The target was nucleoside-diphosphate sugar epimerase from Burkholderiales.

Target sequence: MNSTNARTFGAGSRRDVCRTQSATSTPEIESLDIPATILRPAYFMQNERMVQQVIQGYGVYPVPIGSAGVAMIDARDIADVAVAELLRRDRAPVPLPRATLELVGPERLTGASVVRIWSAALGREVTYGGDDVAAFEGQMASMAPSWLAYDMRLMMAGIQKFGMHGADGAADRLQAMLGRPLRKYTDFVKQAIAAS

Starting nanobody, numbered sequentially along the chain: QVQLQESGGGLVQPGGSLRLSCAASGLSIIGKIASWYRQAPGKERELVATTNILGNRAQYADSVKGRFTISRDNAKNTVSLQMNSLKPEDTAVYYCNLVKIVGPTATNYWGQGTQVTVSS

In silico complex, binder last:
Amino acid sequence: MNSTNARTFGAGSRRDVCRTQSATSTPEIESLDIPATILRPAYFMQNERMVQQVIQGYGVYPVPIGSAGVAMIDARDIADVAVAELLRRDRAPVPLPRATLELVGPERLTGASVVRIWSAALGREVTYGGDDVAAFEGQMASMAPSWLAYDMRLMMAGIQKFGMHGADGAADRLQAMLGRPLRKYTDFVKQAIAAS
Amino acid sequence: QVQLQESGGGLVQPGGSLRLSCAASGLSIIGKIASWYRQAPGKERELVATTNILGNRAQYADSVKGRFTISRDNAKNTVSLQMNSLKPEDTAVYYCNLVKIVGPTATNYWGQGTQVTVSS
């Protein structure tokens, strides 16, 4: 670990990209009123690599994301937004007010749309594996610490019930900040297959 | 405890038919990939027929297409293989397979096999 990583997330001392997605809020965080930007990322596209061999080998998308919609974001776009926001605050002539950025991708993905994308990219059928979050936790616990498996179940249940797509215009704001389109899930999938 | 029990194998003349059945216990066939494999002496095990996880589409090896039909009975928790127009080259031990997929994990369950012999 080097100081560059600490400085990237140290601007606005409460910036913890992974913690804001899965963290339980605490009174100590709420009592600090320092100028900062809080990044609230959606589900990372890169998490899909964990299940890629099942998708390709068995034709099943096994992540129980449901039908409410998750705006998966490419982790590279998270990094680019973090850098852009750090530079914006560093270059400001006065301290900027506290801000929160919802880091969402450009597409609200569902079990149905994800399997269409994988099927098209592979040239063969991929079927959605269903919504059973308890089964998902059980299998994740055999491969990861139990607390991580539990956190992933809670995240999937929330995605199923409420979606994970941010407020209207959240993706457009990120594209304006970056001066380019956000990376799309279709392109991520093609790149993942090519690298496999 | 998961068990897959095949039945319905036997000796049959060329051109005949057999229906194999696979009874699953300890695991529901719903939401699983169901397949039949076969292995002839001295050969590698080969896929014969498979269903997708919904059970609404099936795929077959070219050598059996049009002659074999895989089916499910969810109420009886059984998977079947109807084999028509049998040929001597269909002689093999036939295995039932279920695949349970959860997250990144695929767990294979296999039956013990049932012998099919096609001989005049």
């Amino acid at each position: 670990m080097n100081s560059t990583n600490a400085r990237t997330f140290g601007a606005g001392s409460r910036r913890d990209v992974c913690r804001t997605q899965s963290a339980t809020s605490t009174p100590e965080i709420e009592s600090l009123d320092i100028p900062a930007t809080i990044l609230r990322p959606a589900y990372f596209m890169q998490n899909e690599r964990m299940v890629q061999q099942v998708i390709q080998g068995y034709g099943v998308y096994p992540v129980p994301i449901g039908s409410a919609g998750v705006a998966m974001i490419d982790a590279r776009d998270i990094a680019d937004v973090a850098v852009a926001e750090l530079l914006r605050r560093d270059r400001a002539p006065v301290p900027l007010p506290r801000a929160t950025l919802e880091l969402v991708g450009p597409e609200r993905l569902t079990g149905a749309s994800v399997v269409r994308i994988w099927s098209a990219a592979l040239g063969r059928e991929v079927t959605y594996g269903g919504d059973d979050v308890a089964a998902f936790e059980g299998q994740m616990a055999s491969m990861a610490p139990s607390w991580l498996a539990y956190d992933m179940r809670l995240m999937m249940a929330g995605i199923q019930k409420f979606g994970m797509h941010g407020a209207d215009g959240a993706a457009d704001r990120l594209q304006a900040m970056l001066g380019r389109p956000l990376r799309k899930y279709t392109d991520f999938v093609k790149q993942a297959i090519a690298a496999s | 405890q998961v068990q897959l029990q095949e039945s319905g194998g036997g000796l049959v003349q060329p051109g005949g038919s057999l229906r194999l059945s696979c009874a699953a216990s300890g695991l529901s066939i719903i939401g699983k990939i169901a397949s039949w494999y076969r292995q002839a002496p001295g050969k590698e095990r080969e896929l014969v027929a498979t269903t997708n996880i919904l059970g609404n589409r099936a795929q077959y090896a070219d050598s059996v297409k049009g002659r074999f039909t895989i089916s499910r009975d969810n109420a009886k928790n059984t998977v079947s293989l109807q084999m028509n127009s049998l040929k001597p080259e269909d002689t093999a031990v036939y295995y039932c397979n279920l695949v349970k997929i959860v997250g990144p994990t695929a767990t294979n369950y296999w039956g013990q096999g049932t012998q099919v012999t096609v001989s005049s």

All structures and binding changes described here were computed predictions, not experimental observations.

## Trial 1: P104L+T107I

Against the target, the P104L+T107I variant was predicted to perform far worse than the starting design, which served as the first reference. In the binder's CDR3 loop, P104 had rested on a hydrophobic patch of target residues M50, V51, M140 and M143, whereas T107 had made no lasting contact. The variant could not be placed reliably on the target. Losing proline was the likelier cause, although the swaps were not separated.

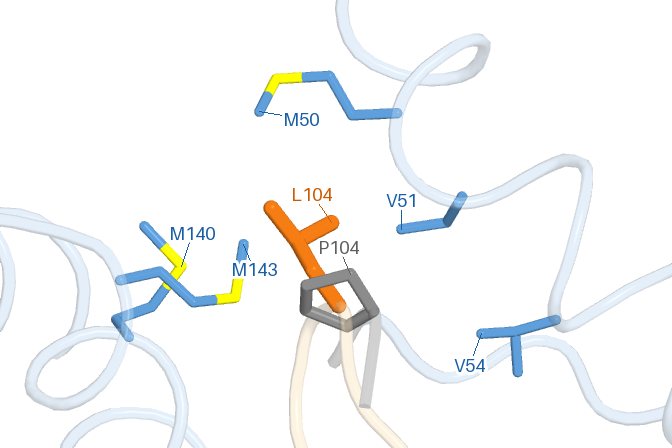
P104L is shown with the old side chain in gray, the new one in orange, and target residues M50, V51, V54, M140 and M143 in blue. These views use one predicted model apiece and draw its polar contacts as dashes; the text goes by what most predictions agree on, which may be fewer bonds.

## Trial 2: P104A

For the P104A variant, the interface was predicted to bind far worse than that of the reference. Proline's hydrophobic contacts gave way to an uncertain binding geometry. Alanine is smaller and leaves the backbone freer, so this version of the loop may have needed the ring to cover the patch or hold its shape.

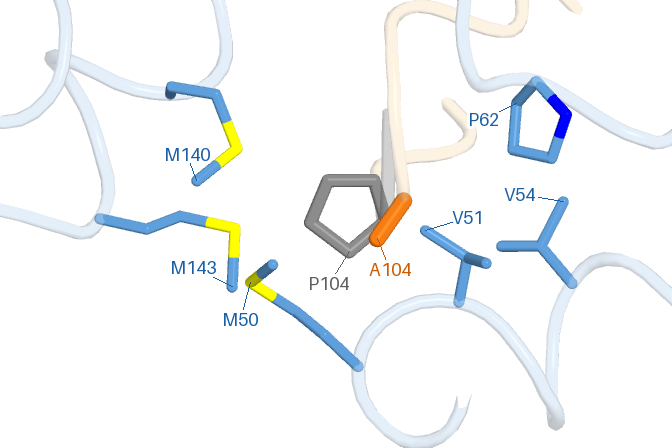
P104A is overlaid on the earlier pose, near target M50, V51, M140 and M143.

## Trial 3: R57D+V99G+P104S

As far as predicted binding went, R57D+V99G+P104S was strongly detrimental. In the reference, binder R57 had formed a salt bridge with target E125, and binder V99 had touched target Y58. The swaps reversed the charge at 57, removed the side chain at 99 and made 104 polar. Any of these could explain why no dependable pose emerged.

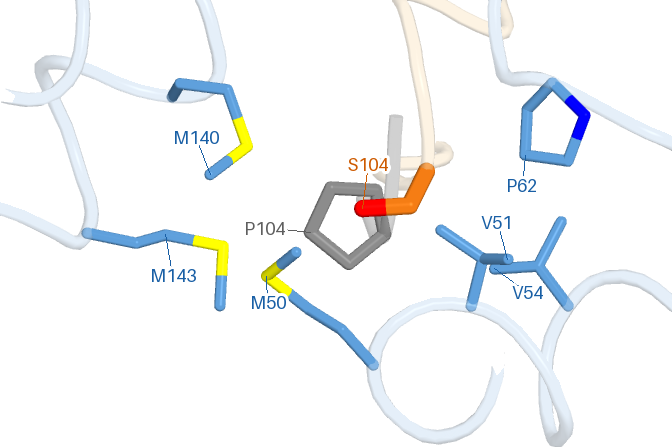
P104S is overlaid on the earlier pose, near target M50, V51, M140 and M143.

## Trial 4: I101V

When introduced into the binder, I101V improved predicted binding. Isoleucine had contacted target V54, Y58, V60 and P62, while valine, one carbon smaller, kept only Y58 and V60. Binder V102 also lost contact with target F136. In exchange, binder G103 gained a hydrogen bond between its backbone and that of target P62, and binder T105 gained one to target Q139. The smaller residue may have let the loop settle differently. This variant became the reference.

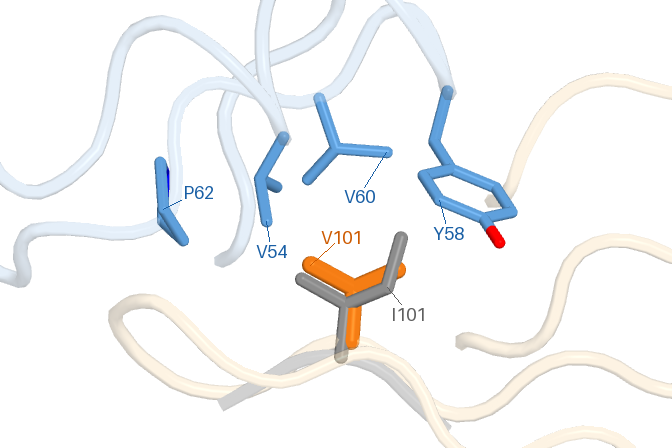
I101V is shown beside target V54, Y58, V60 and P62.

## Trial 5: P104M

The computed verdict on P104M was greatly worsened binding. The reference's proline had lain against target V51, M140 and M143, but methionine gave no trustworthy arrangement. Since methionine is also nonpolar, hydrophobicity alone seemed insufficient, and a compact shape probably mattered at this position.

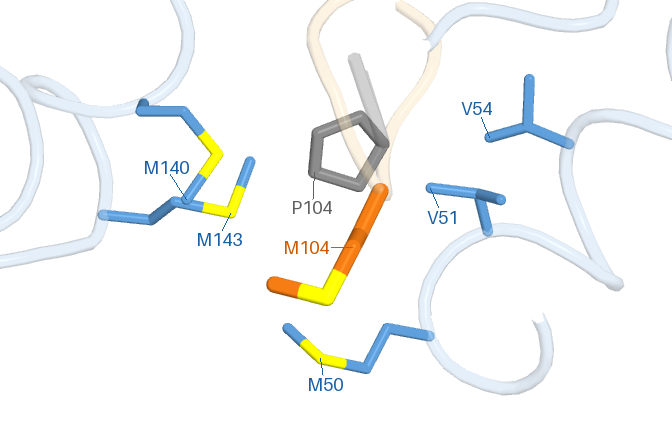
P104M is shown among target M50, V51, V54, M140 and M143.

## Trial 6: G103Y

G103Y was predicted to make the binder bind far worse. Glycine had supplied the backbone hydrogen bond to target P62, and with tyrosine the binder's placement became uncertain. One interpretation was that a bulky ring could not be accommodated next to the binder's rigid P104.

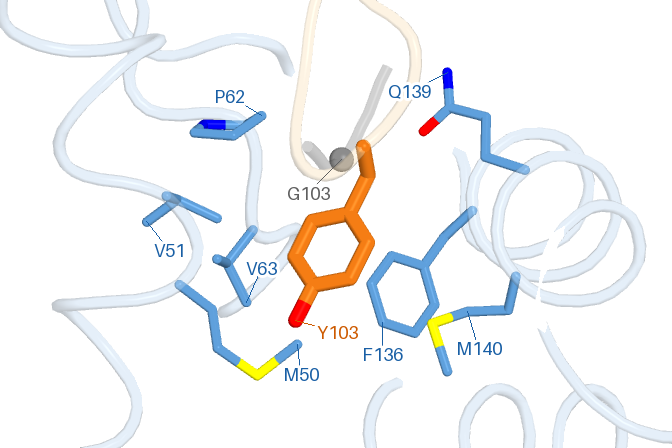
G103Y is shown with target M50, V51, P62, V63, F136, Q139 and M140.

## Trial 7: G103Y+P104A

Against the target, the G103Y+P104A variant was predicted to perform better than the reference. Where glycine had offered a backbone bond, Y103 now nestled among target M50, V51, V63, F136, Q139 and M140, a largely nonpolar surface suited to an aromatic ring. Binder A104 only grazed target M50, V51 and V54, so tyrosine had taken over much of proline's role.

Each swap had been strongly unfavorable alone, although P104A had been tested before I101V was adopted. Their effects appeared to be coupled: alanine probably gave the loop freedom to position tyrosine, and tyrosine replaced the packing lost with proline. Both were carried into the new reference.

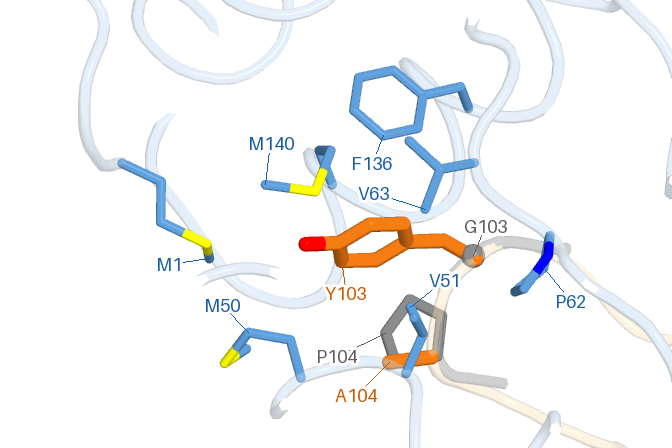
G103Y+P104A is shown with target residues including M50, V51, V63, F136 and M140.

## Trial 8: V101I+Y103M+A106G

For V101I+Y103M+A106G, the modelled interface bound far worse. Binder M103 still reached the hydrophobic patch, gaining target M143 but losing M50 and V63. Binder I101 traded target V60 for V54, and binder G106 replaced packing against target Y58 with a backbone hydrogen bond. Binder V102 and T105 also let go of target A135 and Q139, respectively. The losses were spread across the loop and could not be assigned to one swap.

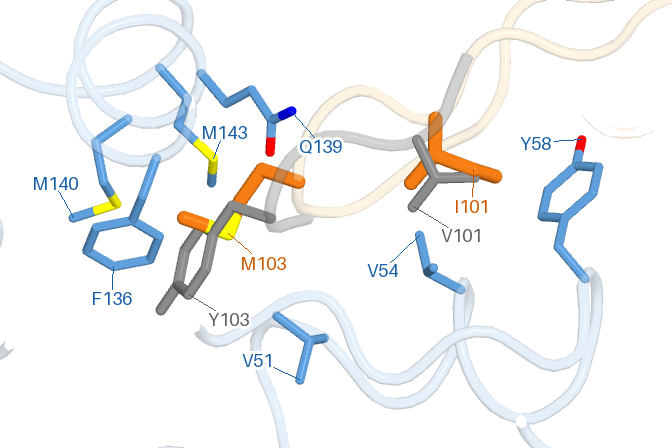
Y103M+V101I is shown with target V51, V54, Y58, F136, Q139, M140 and M143.

## Trial 9: R57K

In terms of predicted binding, R57K was roughly neutral. Lysine preserved the salt bridge from the binder's CDR2 to target E125 and also lay against that residue. Either positive side chain seemed to serve, and the reference kept arginine.

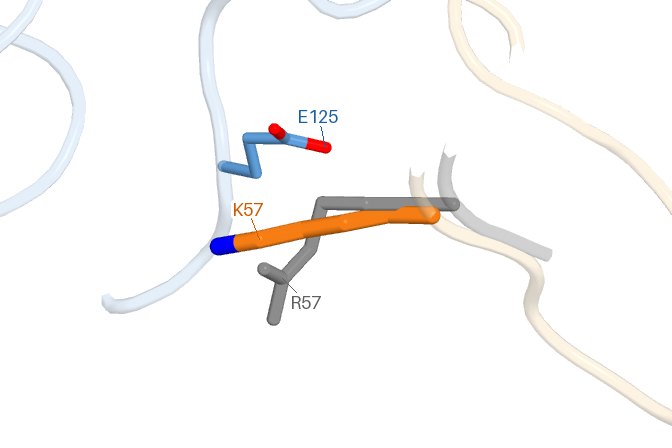
R57K is shown beside target E125.

## Trial 10: Y103I+T105A

Introducing Y103I+T105A severely impaired predicted binding. Binder Y103 had covered the hydrophobic patch and T105 had hydrogen-bonded to target Q139, but the variant had no well-defined pose. Isoleucine lacks tyrosine's reach and flat face, and alanine lacks threonine's hydroxyl, so both swaps may have contributed.

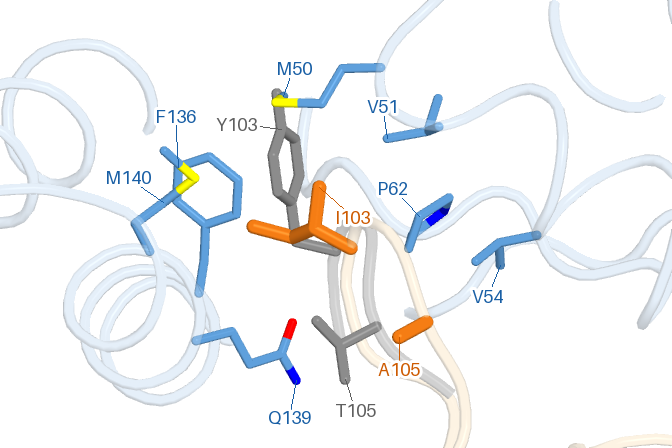
Y103I+T105A is shown with target residues including M50, V51, F136, Q139 and M140.

## Trial 11: V101L+T105I

The verdict on V101L+T105I was a large drop in expected binding. In the reference, V101 had touched target Y58 and V60, while T105 had engaged target Q139. No reliable contacts could be assigned afterward. Leucine may have crowded a site where valine had outperformed isoleucine, and the side chain at 105 could no longer form a hydrogen bond.

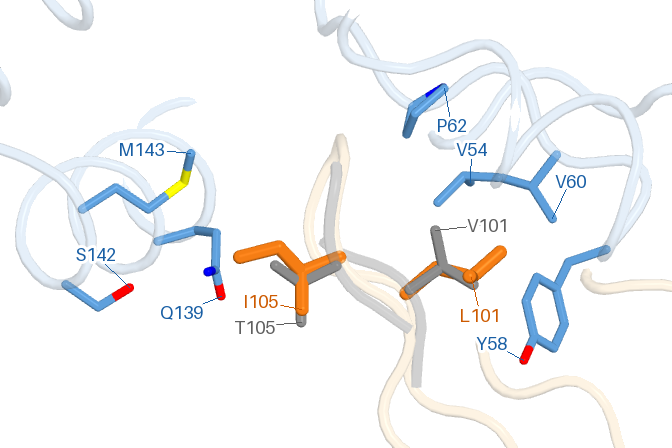
V101L+T105I is overlaid on the earlier pose, near target V54, Y58, V60, P62 and Q139.

## Trial 12: T105R

T105R left the binder's predicted binding about the same. Arginine lost threonine's hydrogen bond to target Q139 but still leaned against that residue. The bond therefore seemed dispensable, at least when another polar side chain maintained contact. The reference retained T105.

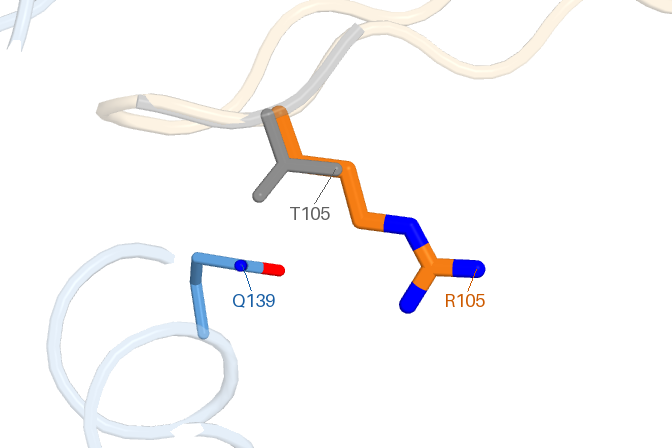
T105R is shown beside target Q139.

## Trial 13: I33L+Y103L+A106L

The I33L+Y103L+A106L variant was predicted to perform far worse than the reference. Binder I33, in CDR1, and A106 had both touched target Y58, and the variant found no convincing position on the target. Removing the binder's aromatic ring at 103 was a plausible cause, though altered packing around target Y58 could not be excluded.

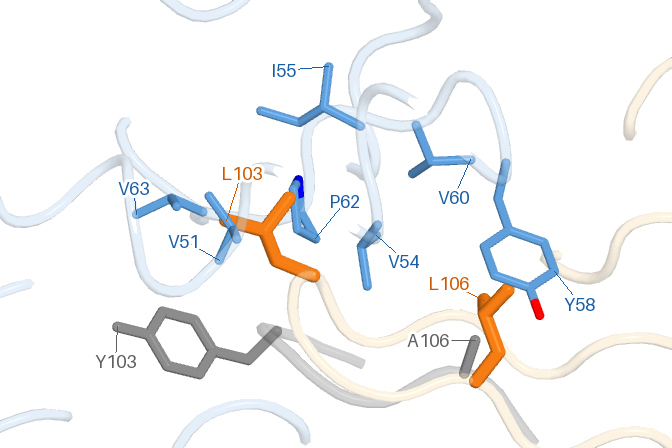
Y103L+A106L is overlaid on the earlier pose, near target V51, V54, Y58, V60 and V63.

## Trial 14: A106S

For the A106S variant, the interface was computed to bind far worse. Serine kept alanine's contact with target Y58 and added a hydrogen bond to it, while binder V101 gained contact with target V54. These gains did not explain the result. Possibly, stripping water from the hydroxyl cost more than the new bond repaid.

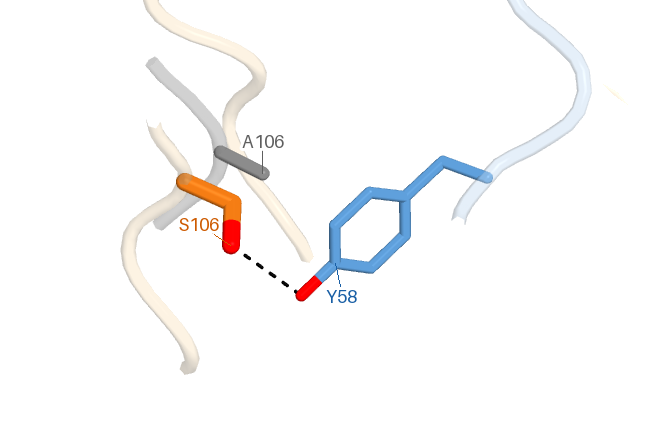
A106S is shown beside target Y58.

## Trial 15: I33F+V102L+A104Y

For predicted binding, I33F+V102L+A104Y was highly detrimental. Binder I33 had met target Y58, binder V102 had met target A135 and Q139, and binder A104 had skimmed the hydrophobic patch. Every swap added bulk, and no credible complex resulted. Crowding was a reasonable inference, consistent with the earlier leucine and methionine variants at 104.

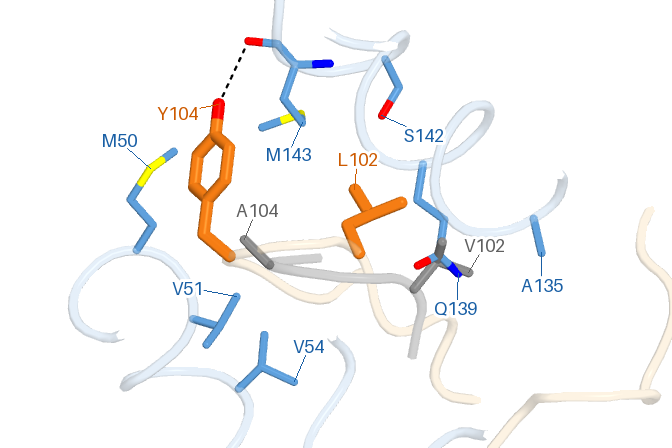
A104Y+V102L is shown with target residues including M50, V51, V54, A135 and Q139.

## Trial 16: Y103L+T105E+N108Y

When introduced together, Y103L+T105E+N108Y sharply impaired modelled binding. The swaps removed the ring that covered the hydrophobic patch, put a negative charge at the position facing target Q139, and replaced binder N108, which had hydrogen-bonded to target Y58. The resulting pose was too uncertain to interpret. Once again, losing binder Y103 accompanied a large decline, though it had not been replaced alone.

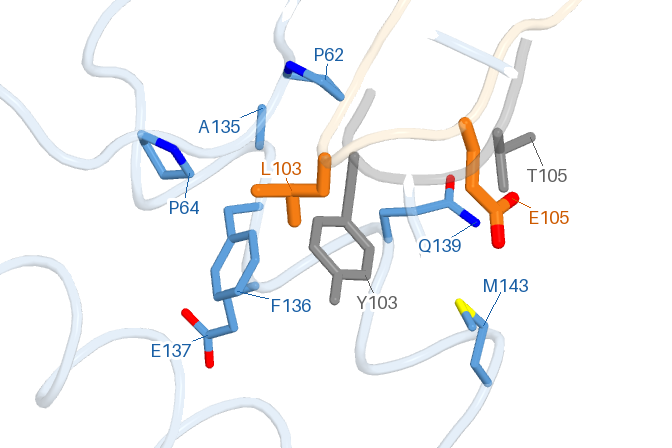
Y103L+T105E is overlaid on the earlier pose, near target P62, A135, F136, E137 and Q139.

## Trial 17: R57T+A106V+N108H

The computed verdict on R57T+A106V+N108H was improved binding. Binder T57 replaced the salt bridge to target E125 with a hydrogen bond and close packing. Binder V106 kept the nonpolar contact with target Y58, and binder H108 preserved the hydrogen bond to it, although binder V101 no longer touched that ring. Valine at 106 may have covered the ring better than alanine, but no swap could be credited individually. All three entered the reference.

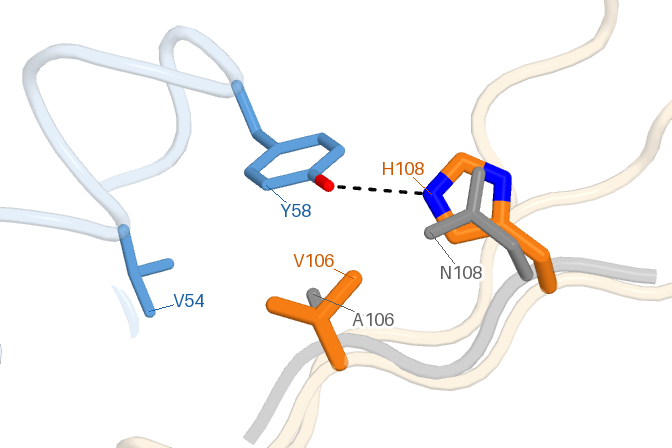
A106V+N108H is shown beside target V54 and Y58.

## The final design

The best design carried R57T+I101V+G103Y+P104A+A106V+N108H. It had a confidently modelled interface and was predicted to bind far better than the starting nanobody.

Final sequence: QVQLQESGGGLVQPGGSLRLSCAASGLSIIGKIASWYRQAPGKERELVATTNILGNTAQYADSVKGRFTISRDNAKNTVSLQMNSLKPEDTAVYYCNLVKVVYATVTHYWGQGTQVTVSS

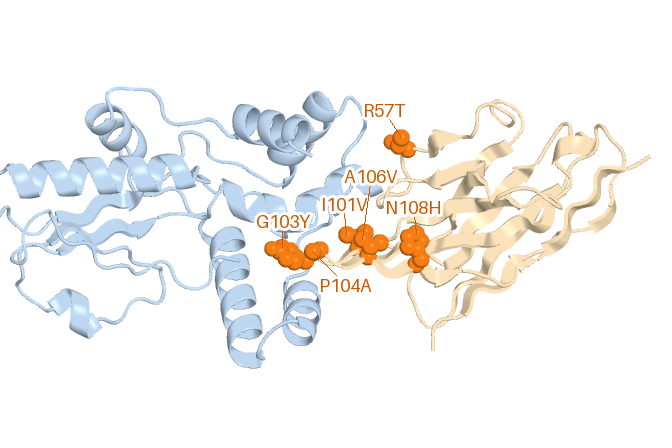
The final complex is shown with the target in pale blue, the binder in pale orange, and side chains that differ from the start as orange spheres.

## What the predictions favored

The predictions favored an interface carried mainly by CDR3. The target's hydrophobic patch of M50, V51, V63, F136 and M140 was best served by tyrosine at binder position 103, paired with alanine at 104. Valine suited binder position 101, against target V60 and P62, while binder V102 met target A135 and Q139. Either threonine or arginine at binder position 105 maintained contact with target Q139.

Around target Y58, the favored binder offered nonpolar I33, V99 and V106, with a hydrogen-bonding histidine at 108. In CDR2, binder I53 lay against target V60, T127 and G129, and binder N52 and T57 supplied polar partners for target E125, where a salt bridge appeared optional.

The predictions argued against bulky residues at binder position 104, tyrosine at 103 beside proline, removal of that proline while 103 remained glycine, and serine at 106. Enlarging V101 also looked unfavorable, as did replacing Y103 with an aliphatic side chain, although the latter evidence came only from combined swaps.